The target was a putative pre-16S rRNA nuclease from the Patescibacteria group. Its site comprised an N-terminal segment, a pair of strands with their connecting loop, and a neighboring, mostly helical patch.

Target sequence: MKGKTTIMNMGRVLAIDYGTKRVGLATAWAGLAEPLKVIQNDGTNALYATLQAVIEEIRPELIVVGLSENEMAEQTRTFVKNLKEYLWQSMEAVPEFVFTDETLSSAEVQRKLKEAGHRDLRQEMIDHYAAAQFLQEYLDLHQSSESQ

The starting 93-residue minibinder: SLSRDELVDALAEVAADGSLSRSQWVARLMEILRENAARGGYFPEFDGEANHLAVRTIKRVAELLGLEDAAEIRSVYRGVKAAIDEVRRERAQ

The two are predicted to dock like this:
Amino acid sequence: MKGKTTIMNMGRVLAIDYGTKRVGLATAWAGLAEPLKVIQNDGTNALYATLQAVIEEIRPELIVVGLSENEMAEQTRTFVKNLKEYLWQSMEAVPEFVFTDETLSSAEVQRKLKEAGHRDLRQEMIDHYAAAQFLQEYLDLHQSSESQ
Amino acid sequence: SLSRDELVDALAEVAADGSLSRSQWVARLMEILRENAARGGYFPEFDGEANHLAVRTIKRVAELLGLEDAAEIRSVYRGVKAAIDEVRRERAQ
């Protein structure tokens, strides 16, 4: 079944996996997610400025933010609020933000890697792949729904 | 042996070959992947790397063929990913 969506009509998507020490980023193209980078989180405006630069380069129409459970979820919501306020001061148009549940964590990625015999991966290499994983799950749920 | 970028190009040339059926080019991808890994070239070590290799490859295929339809792009992606996953499964034994 051919979709009605072309590459030109599918906006860029940026995914953010927020953590207190590191932020994992992923992008999507044609409904396909890929890891982008890991950014160190030193707690304040340096993070927001770095994210603004990424947003200006990627020009996403949608930013998908992974939402975990408990206290981390509240920190993530606060992060998004602060990021939006920062972007509003700096940009003419701020992309739409949505939250999605993380169904694959860094711990699950590490478990899968151990099952496959990989034991030397650094945590900072895993975070952006985790972002790509939950972004792909989000896209599958929402684009598959549109294509029915 | 091939680096990741060289491997992407090699896989994409095969997947974009209009003279091959899907099963034919999937089999050729697996041969290339096996041979390159055996020679010490790039090979994805975990699911994230395998997914990324497949995405890089389909982007190249889309360039080569001028593909713009997302469903066509994802269809080719699934074939590329299947080839990668099968070789990964073989090597894990």

Binder loop residues E45 and F46 met the helical patch, helix 3 lay against the strands, and the following loop and helix 4 reached the N-terminal segment and target W29, A30 and L32. All structures and binding outcomes here were predicted by computer, not measured. Each variant was made from the best design so far, the baseline, and compared with it.

The first variant combined E45->D and F46->L, where the glutamate had rested on target H118 and the phenylalanine on target L113 and Y129. The pair was computed to be strongly unfavorable. No reliable pose emerged; the smaller side chains may have fallen short of the helical patch.

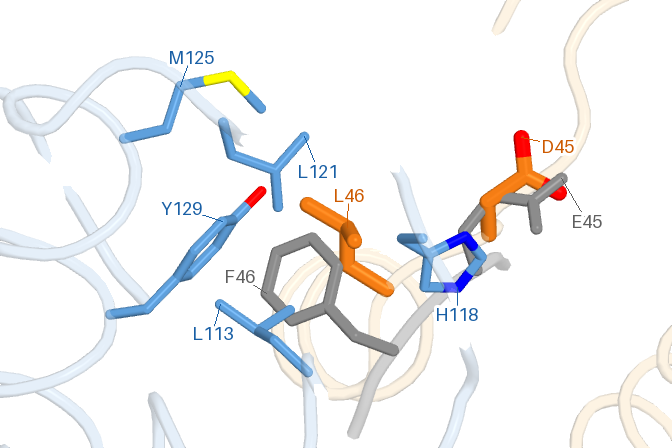
Binder E45->D and F46->L, with old side chains in gray, new ones in orange, and target L113, H118, L121, M125 and Y129 in blue. Only one of the repeated predictions is pictured each time, with dashes for its possible hydrogen bonds; the text counts only contacts that most of the models share.

H52->Y replaced a helix 3 residue lying against target P35, while E68->N changed a loop residue that shared a backbone hydrogen bond with target I7. Together they were computed to be highly unfavorable. The binder could not be placed with confidence, and neither swap could be singled out.

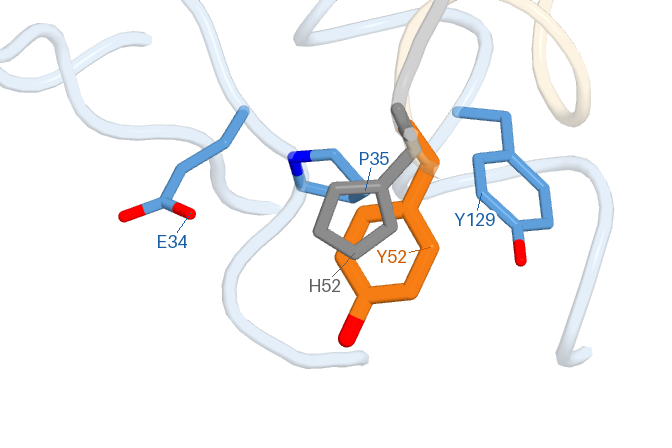
Binder H52->Y beside target E34, P35 and Y129.

F46->S removed the ring that met target L113 and Y129, and G48->I added a side chain where glycine had grazed Y129. The computed effect was very unfavorable, leaving the pose uncertain. Lost nonpolar packing, new crowding or both could have been responsible.

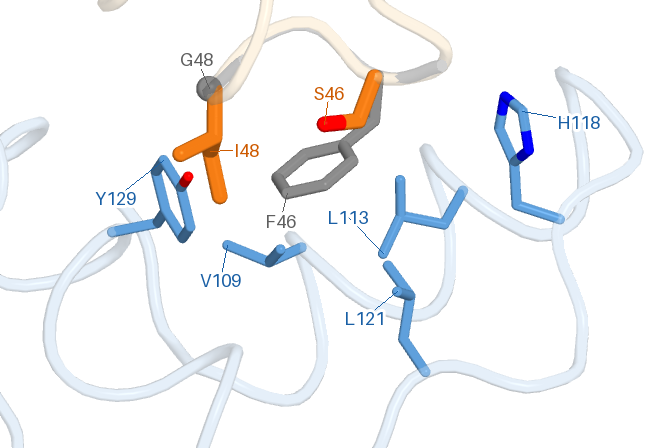
Binder F46->S and G48->I, overlaid on the baseline pose near target V109, L113 and Y129.

The next variant carried K59->R, A62->I, L67->M and E72->P. Binder K59 and A62 had packed against target W29, with K59 also forming a salt bridge to target E34; L67 had brushed target I7, and E72 had no stable contact. The set was computed to be strongly unfavorable and gave no dependable pose. Proline may have disturbed helix 4, or the larger residues crowded W29.

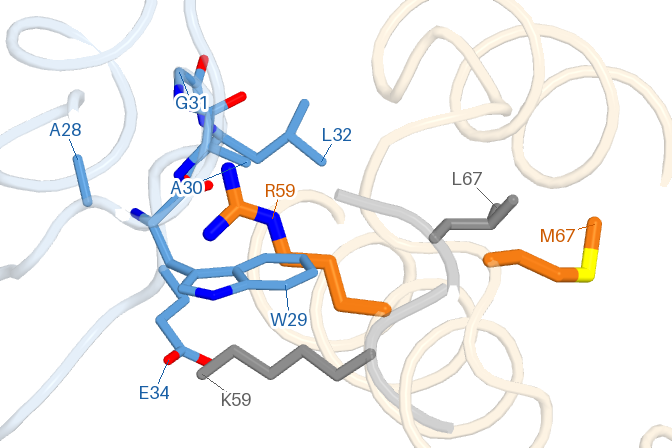
Binder K59->R and L67->M, overlaid on the baseline pose near target W29, L32 and E34.

E45->D and F46->L, facing target H118, L113 and Y129, were then joined by V55->F and K59->Q, both at residues contacting target E34. This combination was computed to be markedly unfavorable, with no settled placement. Besides shrinking the loop side chains, it removed the charge needed for the E34 salt bridge, a possible further cost.

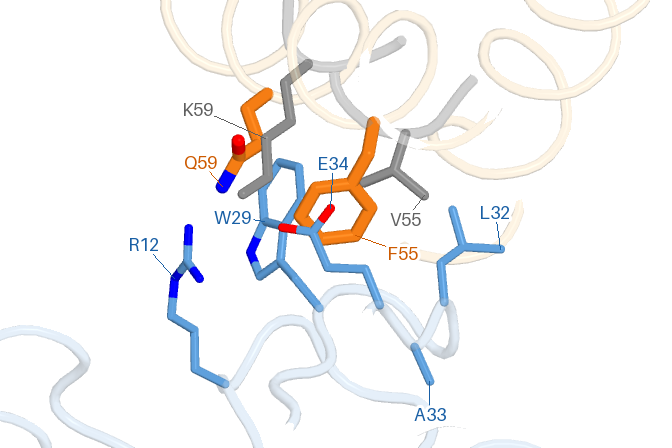
Binder V55->F and K59->Q with target W29, L32 and E34.

F46->H, G48->F, L67->F and Y77->W came together. Binder F46 had sat against target L113 and Y129, and Y77 against target L32, while G48 and L67 had skimmed target Y129 and I7, respectively. The result was computed to be very unfavorable. The pose was unresolved, so added bulk and a more polar ring at 46 were only candidate causes.

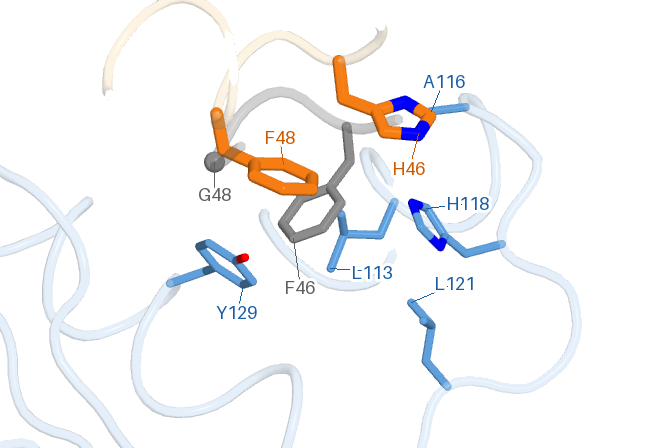
Binder F46->H and G48->F with target L113, H118 and Y129.

V55->L alone lengthened a helix 3 side chain that lay against target E34. It was computed to be unfavorable, and the binder lost its well-defined placement. Since both residues are nonpolar, the shorter, β-branched shape of valine probably mattered.

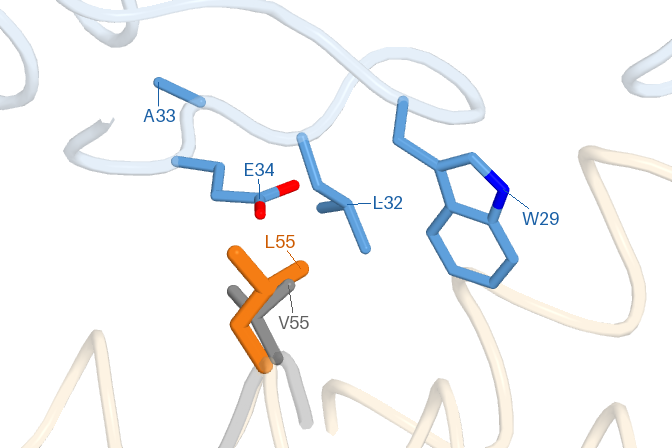
Binder V55->L near target W29, L32, A33 and E34.

Another variant combined F46->Y, D69->H, A71->N and I73->Y. Binder F46 had engaged target L113 and Y129, D69 had grazed target T5, A71 had no regular partner, and I73 had nestled among target I7, W29 and A30. These swaps were computed to be highly unfavorable, without a trustworthy pose. Tyrosine may have been too large at 73, though it was not tested alone.

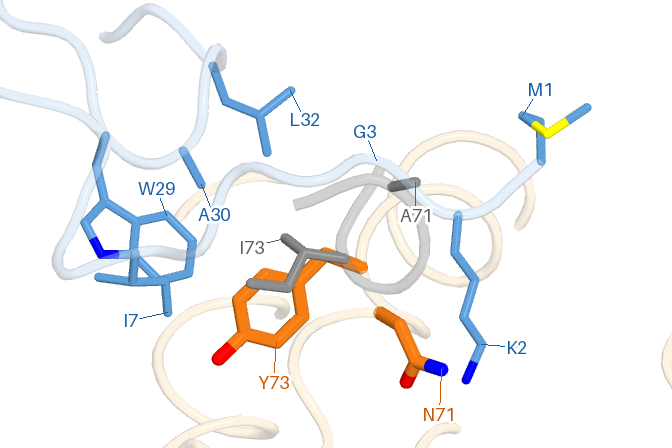
Binder I73->Y and A71->N, overlaid on the baseline pose near target I7, W29, A30 and L32.

E45->L and H52->F changed the residues against target H118 and P35, while E68->R and A70->E changed those whose backbones bonded to target I7 and T5. The group was computed to be unfavorable. No clear pose was available to explain why, although A70 had also packed against target M10, a nonpolar neighbor that might suit glutamate poorly.

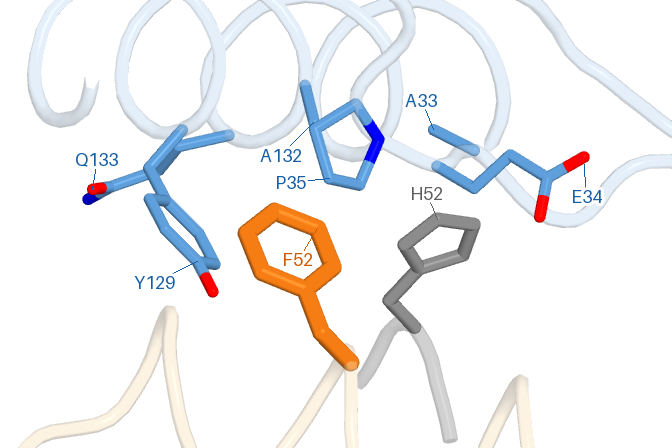
Binder H52->F with target E34, P35 and Y129.

I58->T put a smaller, more polar residue in helix 3, where isoleucine had only brushed target W29 and L32. The swap was computed to be favorable and entered the baseline. Threonine touched the same residues just as lightly, so the contacts did not explain the gain.

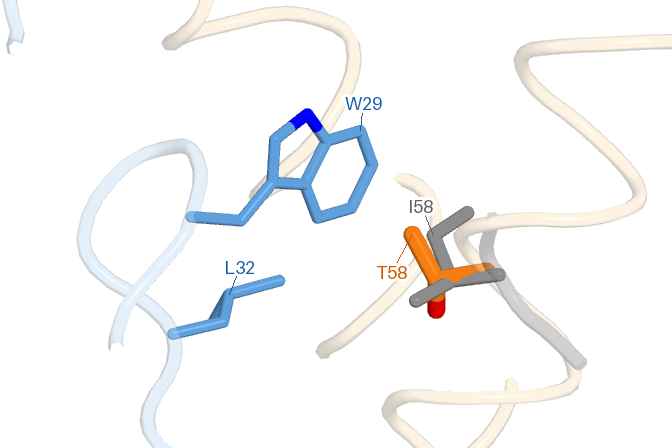
Binder I58->T beside target W29 and L32.

On this new baseline, G48->S and H52->Q altered the glycine near target Y129 and the histidine on target P35. The pair was computed to be strongly unfavorable and could not be positioned reliably. Glutamine may have missed the packing of a flat ring on proline, or position 48 may have had little room.

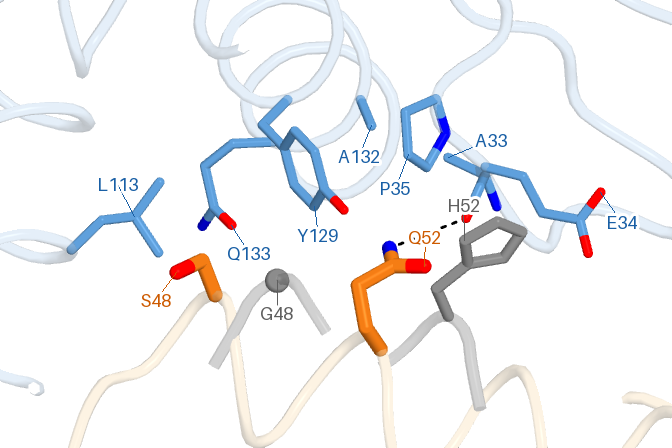
Binder H52->Q and G48->S with target P35, L113 and Y129.

E68->M replaced a loop glutamate that, in this baseline, made only glancing contact with target T5. It was computed to be unfavorable, even though methionine packed against target I7. The contacts did not account for the loss; a charged residue may simply have suited this loop better.

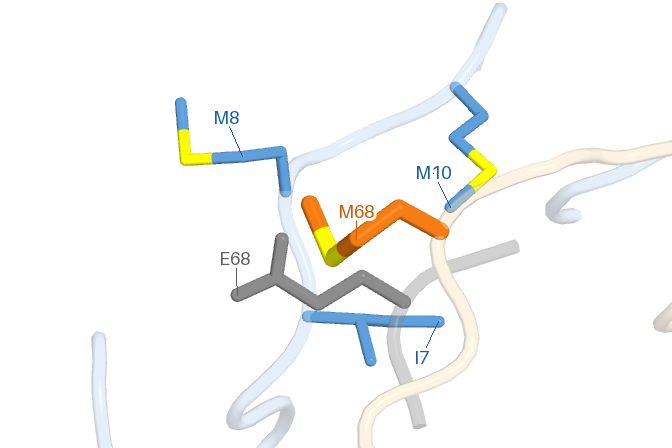
Binder E68->M near target I7, M8 and M10.

I73->V trimmed one carbon from a helix 4 residue then resting on target W29 and A30. This was computed to be favorable and was kept. Valine lay against target I7 and W29, and binder H52 gained contact with target Y129, suggesting that the smaller side chain let the binder settle differently across the site.

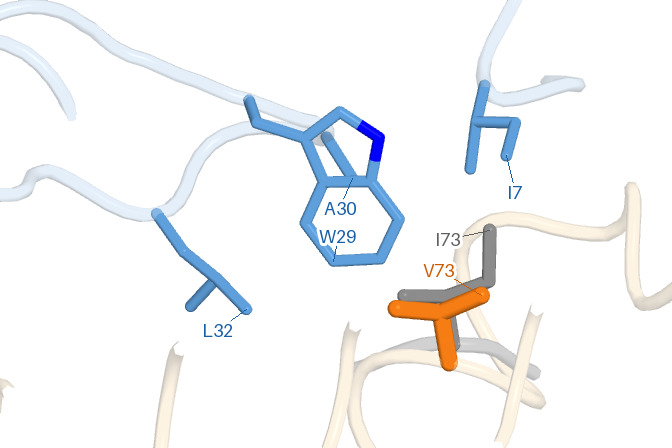
Binder I73->V among target I7, W29, A30 and L32.

E45->L was next paired with R56->Q. By then binder E45 had no persistent contact, and R56 only skimmed target E34. Computed to be favorable, both swaps joined the baseline. L45 packed against target H118 and made a backbone hydrogen bond to it, while Q56 stayed marginal. Leucine's nonpolar surface against the histidine ring was a plausible contributor, but the two swaps were not separated.

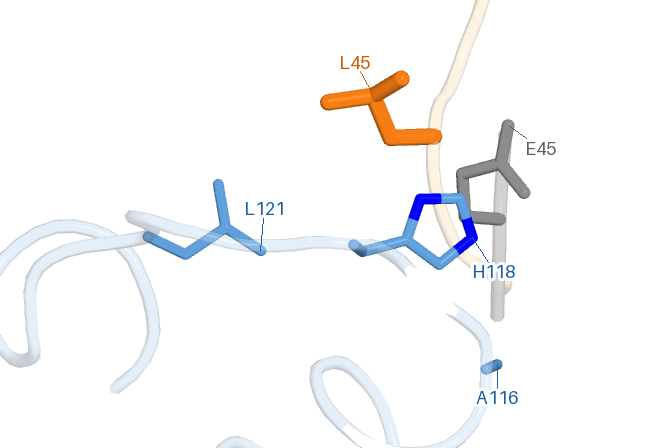
Binder E45->L with target A116, H118 and L121.

Y77->D exchanged the helix 4 ring lying on target L32 for a short acid. The change was computed to be very unfavorable. Aspartate still reached L32, but packing was lost between binder E49 and target Y129 and between binder T58 and target W29, both present in the baseline. A carboxylate probably covered leucine poorly and shifted the wider interface.

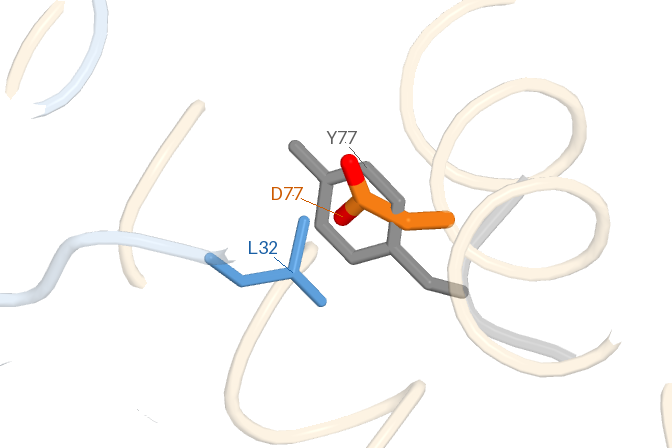
Binder Y77->D beside target L32.

R4->L, G48->I, A62->F and D69->E followed. Binder R4 had no steady partner, G48 had grazed target Y129, A62 had rested on target W29, and D69 had lightly touched target K4 through I7. The set was computed to be highly unfavorable. Binder I48 reached target P35, F62 met target I7 and W29, and E69 formed a salt bridge with target K4. Despite these and other gains, binder L45 stopped packing on target H118, and F46 traded target L113 and Y129 for H118. Disruption at the helical patch likely outweighed the added contacts.

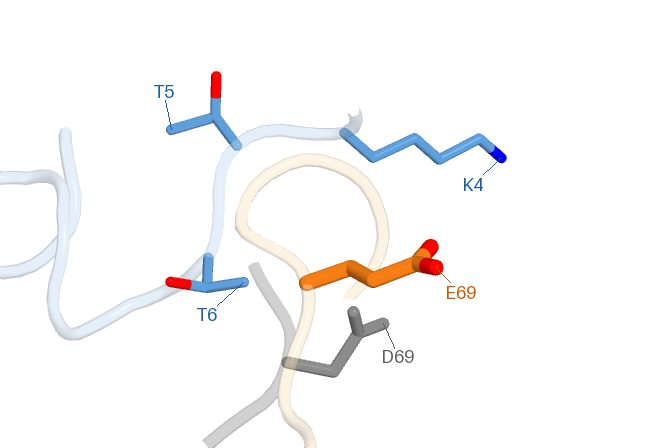
Binder D69->E with target K4, T5 and T6.

L45->D, G48->A, H52->R and T58->A changed the leucine on target H118, the glycine near target Y129, the histidine on target P35 and Y129, and the threonine on target W29. They were computed to be strongly unfavorable, yielding no credible pose. Placing charges at two packing positions was one possible cause.

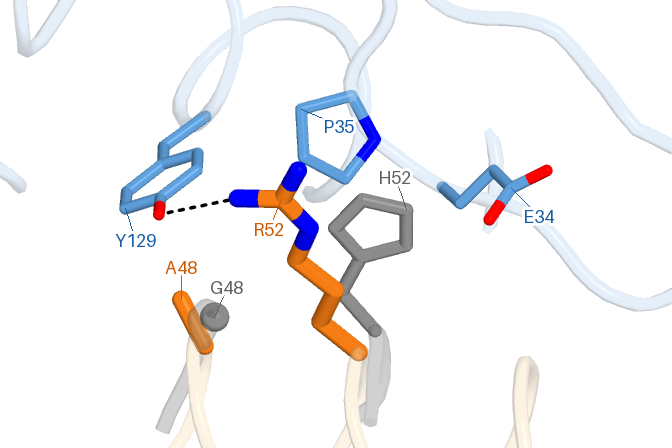
Binder H52->R and G48->A near target E34, P35 and Y129.

R4->Q, E49->Q, L67->V and R74->H were made together. Binder R4 had no lasting contact, E49 had lain on target Y129, and L67 had brushed target I7. R74 had packed against target L32, hydrogen-bonded to the backbone of target G31 and formed a salt bridge with target D140. The variant was computed to be favorable and became the baseline. Q4, Q49 and V67 behaved like their predecessors, while H74 kept L32, bonded to the backbone of target A30 and gave up the salt bridge. That bridge therefore seemed dispensable, though the contacts did not reveal which swap helped.

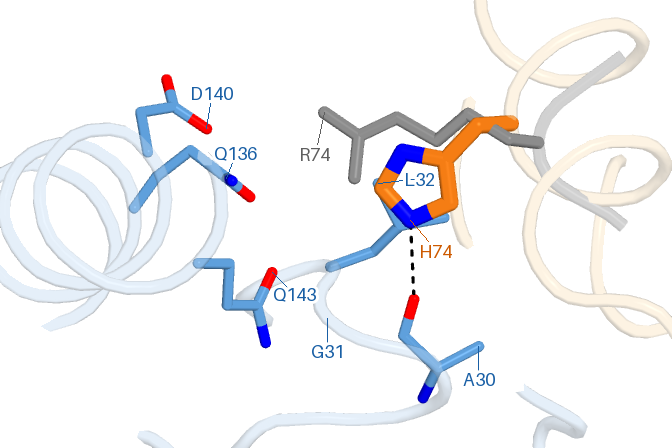
Binder R74->H with target A30, G31, L32 and D140.

This was the best design overall, carrying R4->Q, E45->L, E49->Q, R56->Q, I58->T, L67->V, I73->V and R74->H. It was computed to be far more favorable than the start, with a confidently predicted interface.

Its sequence: SLSQDELVDALAEVAADGSLSRSQWVARLMEILRENAARGGYFPLFDGQANHLAVQTTKRVAELLGVEDAAEVHSVYRGVKAAIDEVRRERAQ

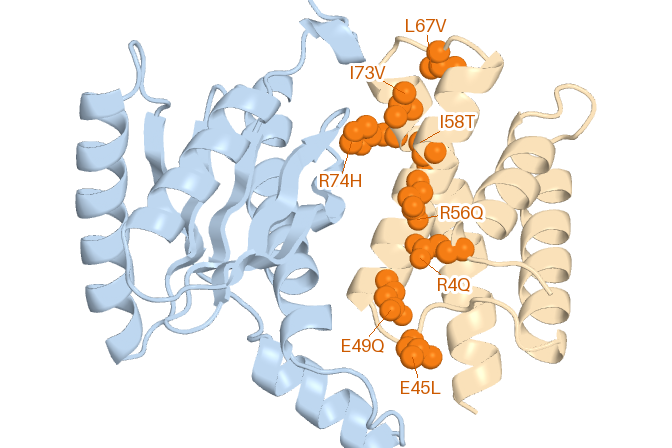
The whole final complex, with the target in pale blue, the binder in pale orange and side chains that differ from the start as orange spheres.

At the helical patch, the predictions favored nonpolar packing: binder L45 on target H118, and F46 among target V109, L113, L121 and Y129. Binder Q49 also met Y129, and the H52 ring spanned it and target P35. Along the strands, they favored compact side chains, with binder V55 against target L32 and E34, and T58, A62 and V73 around target W29. Binder K59 supplied a positive charge for E34, while the rings of H74 and Y77 covered L32. The backbones of binder E68 and A70 bonded to target I7 and T5.

Single swaps argued against leucine at binder position 55, methionine at 68 and especially aspartate at 77. Every variant that altered F46, G48, H52, K59 or A62 was also computed to be unfavorable, although each carried other swaps. Overall, the predictions favored preserving the fit at both the helical patch and the strands over adding bulk to gain local contacts.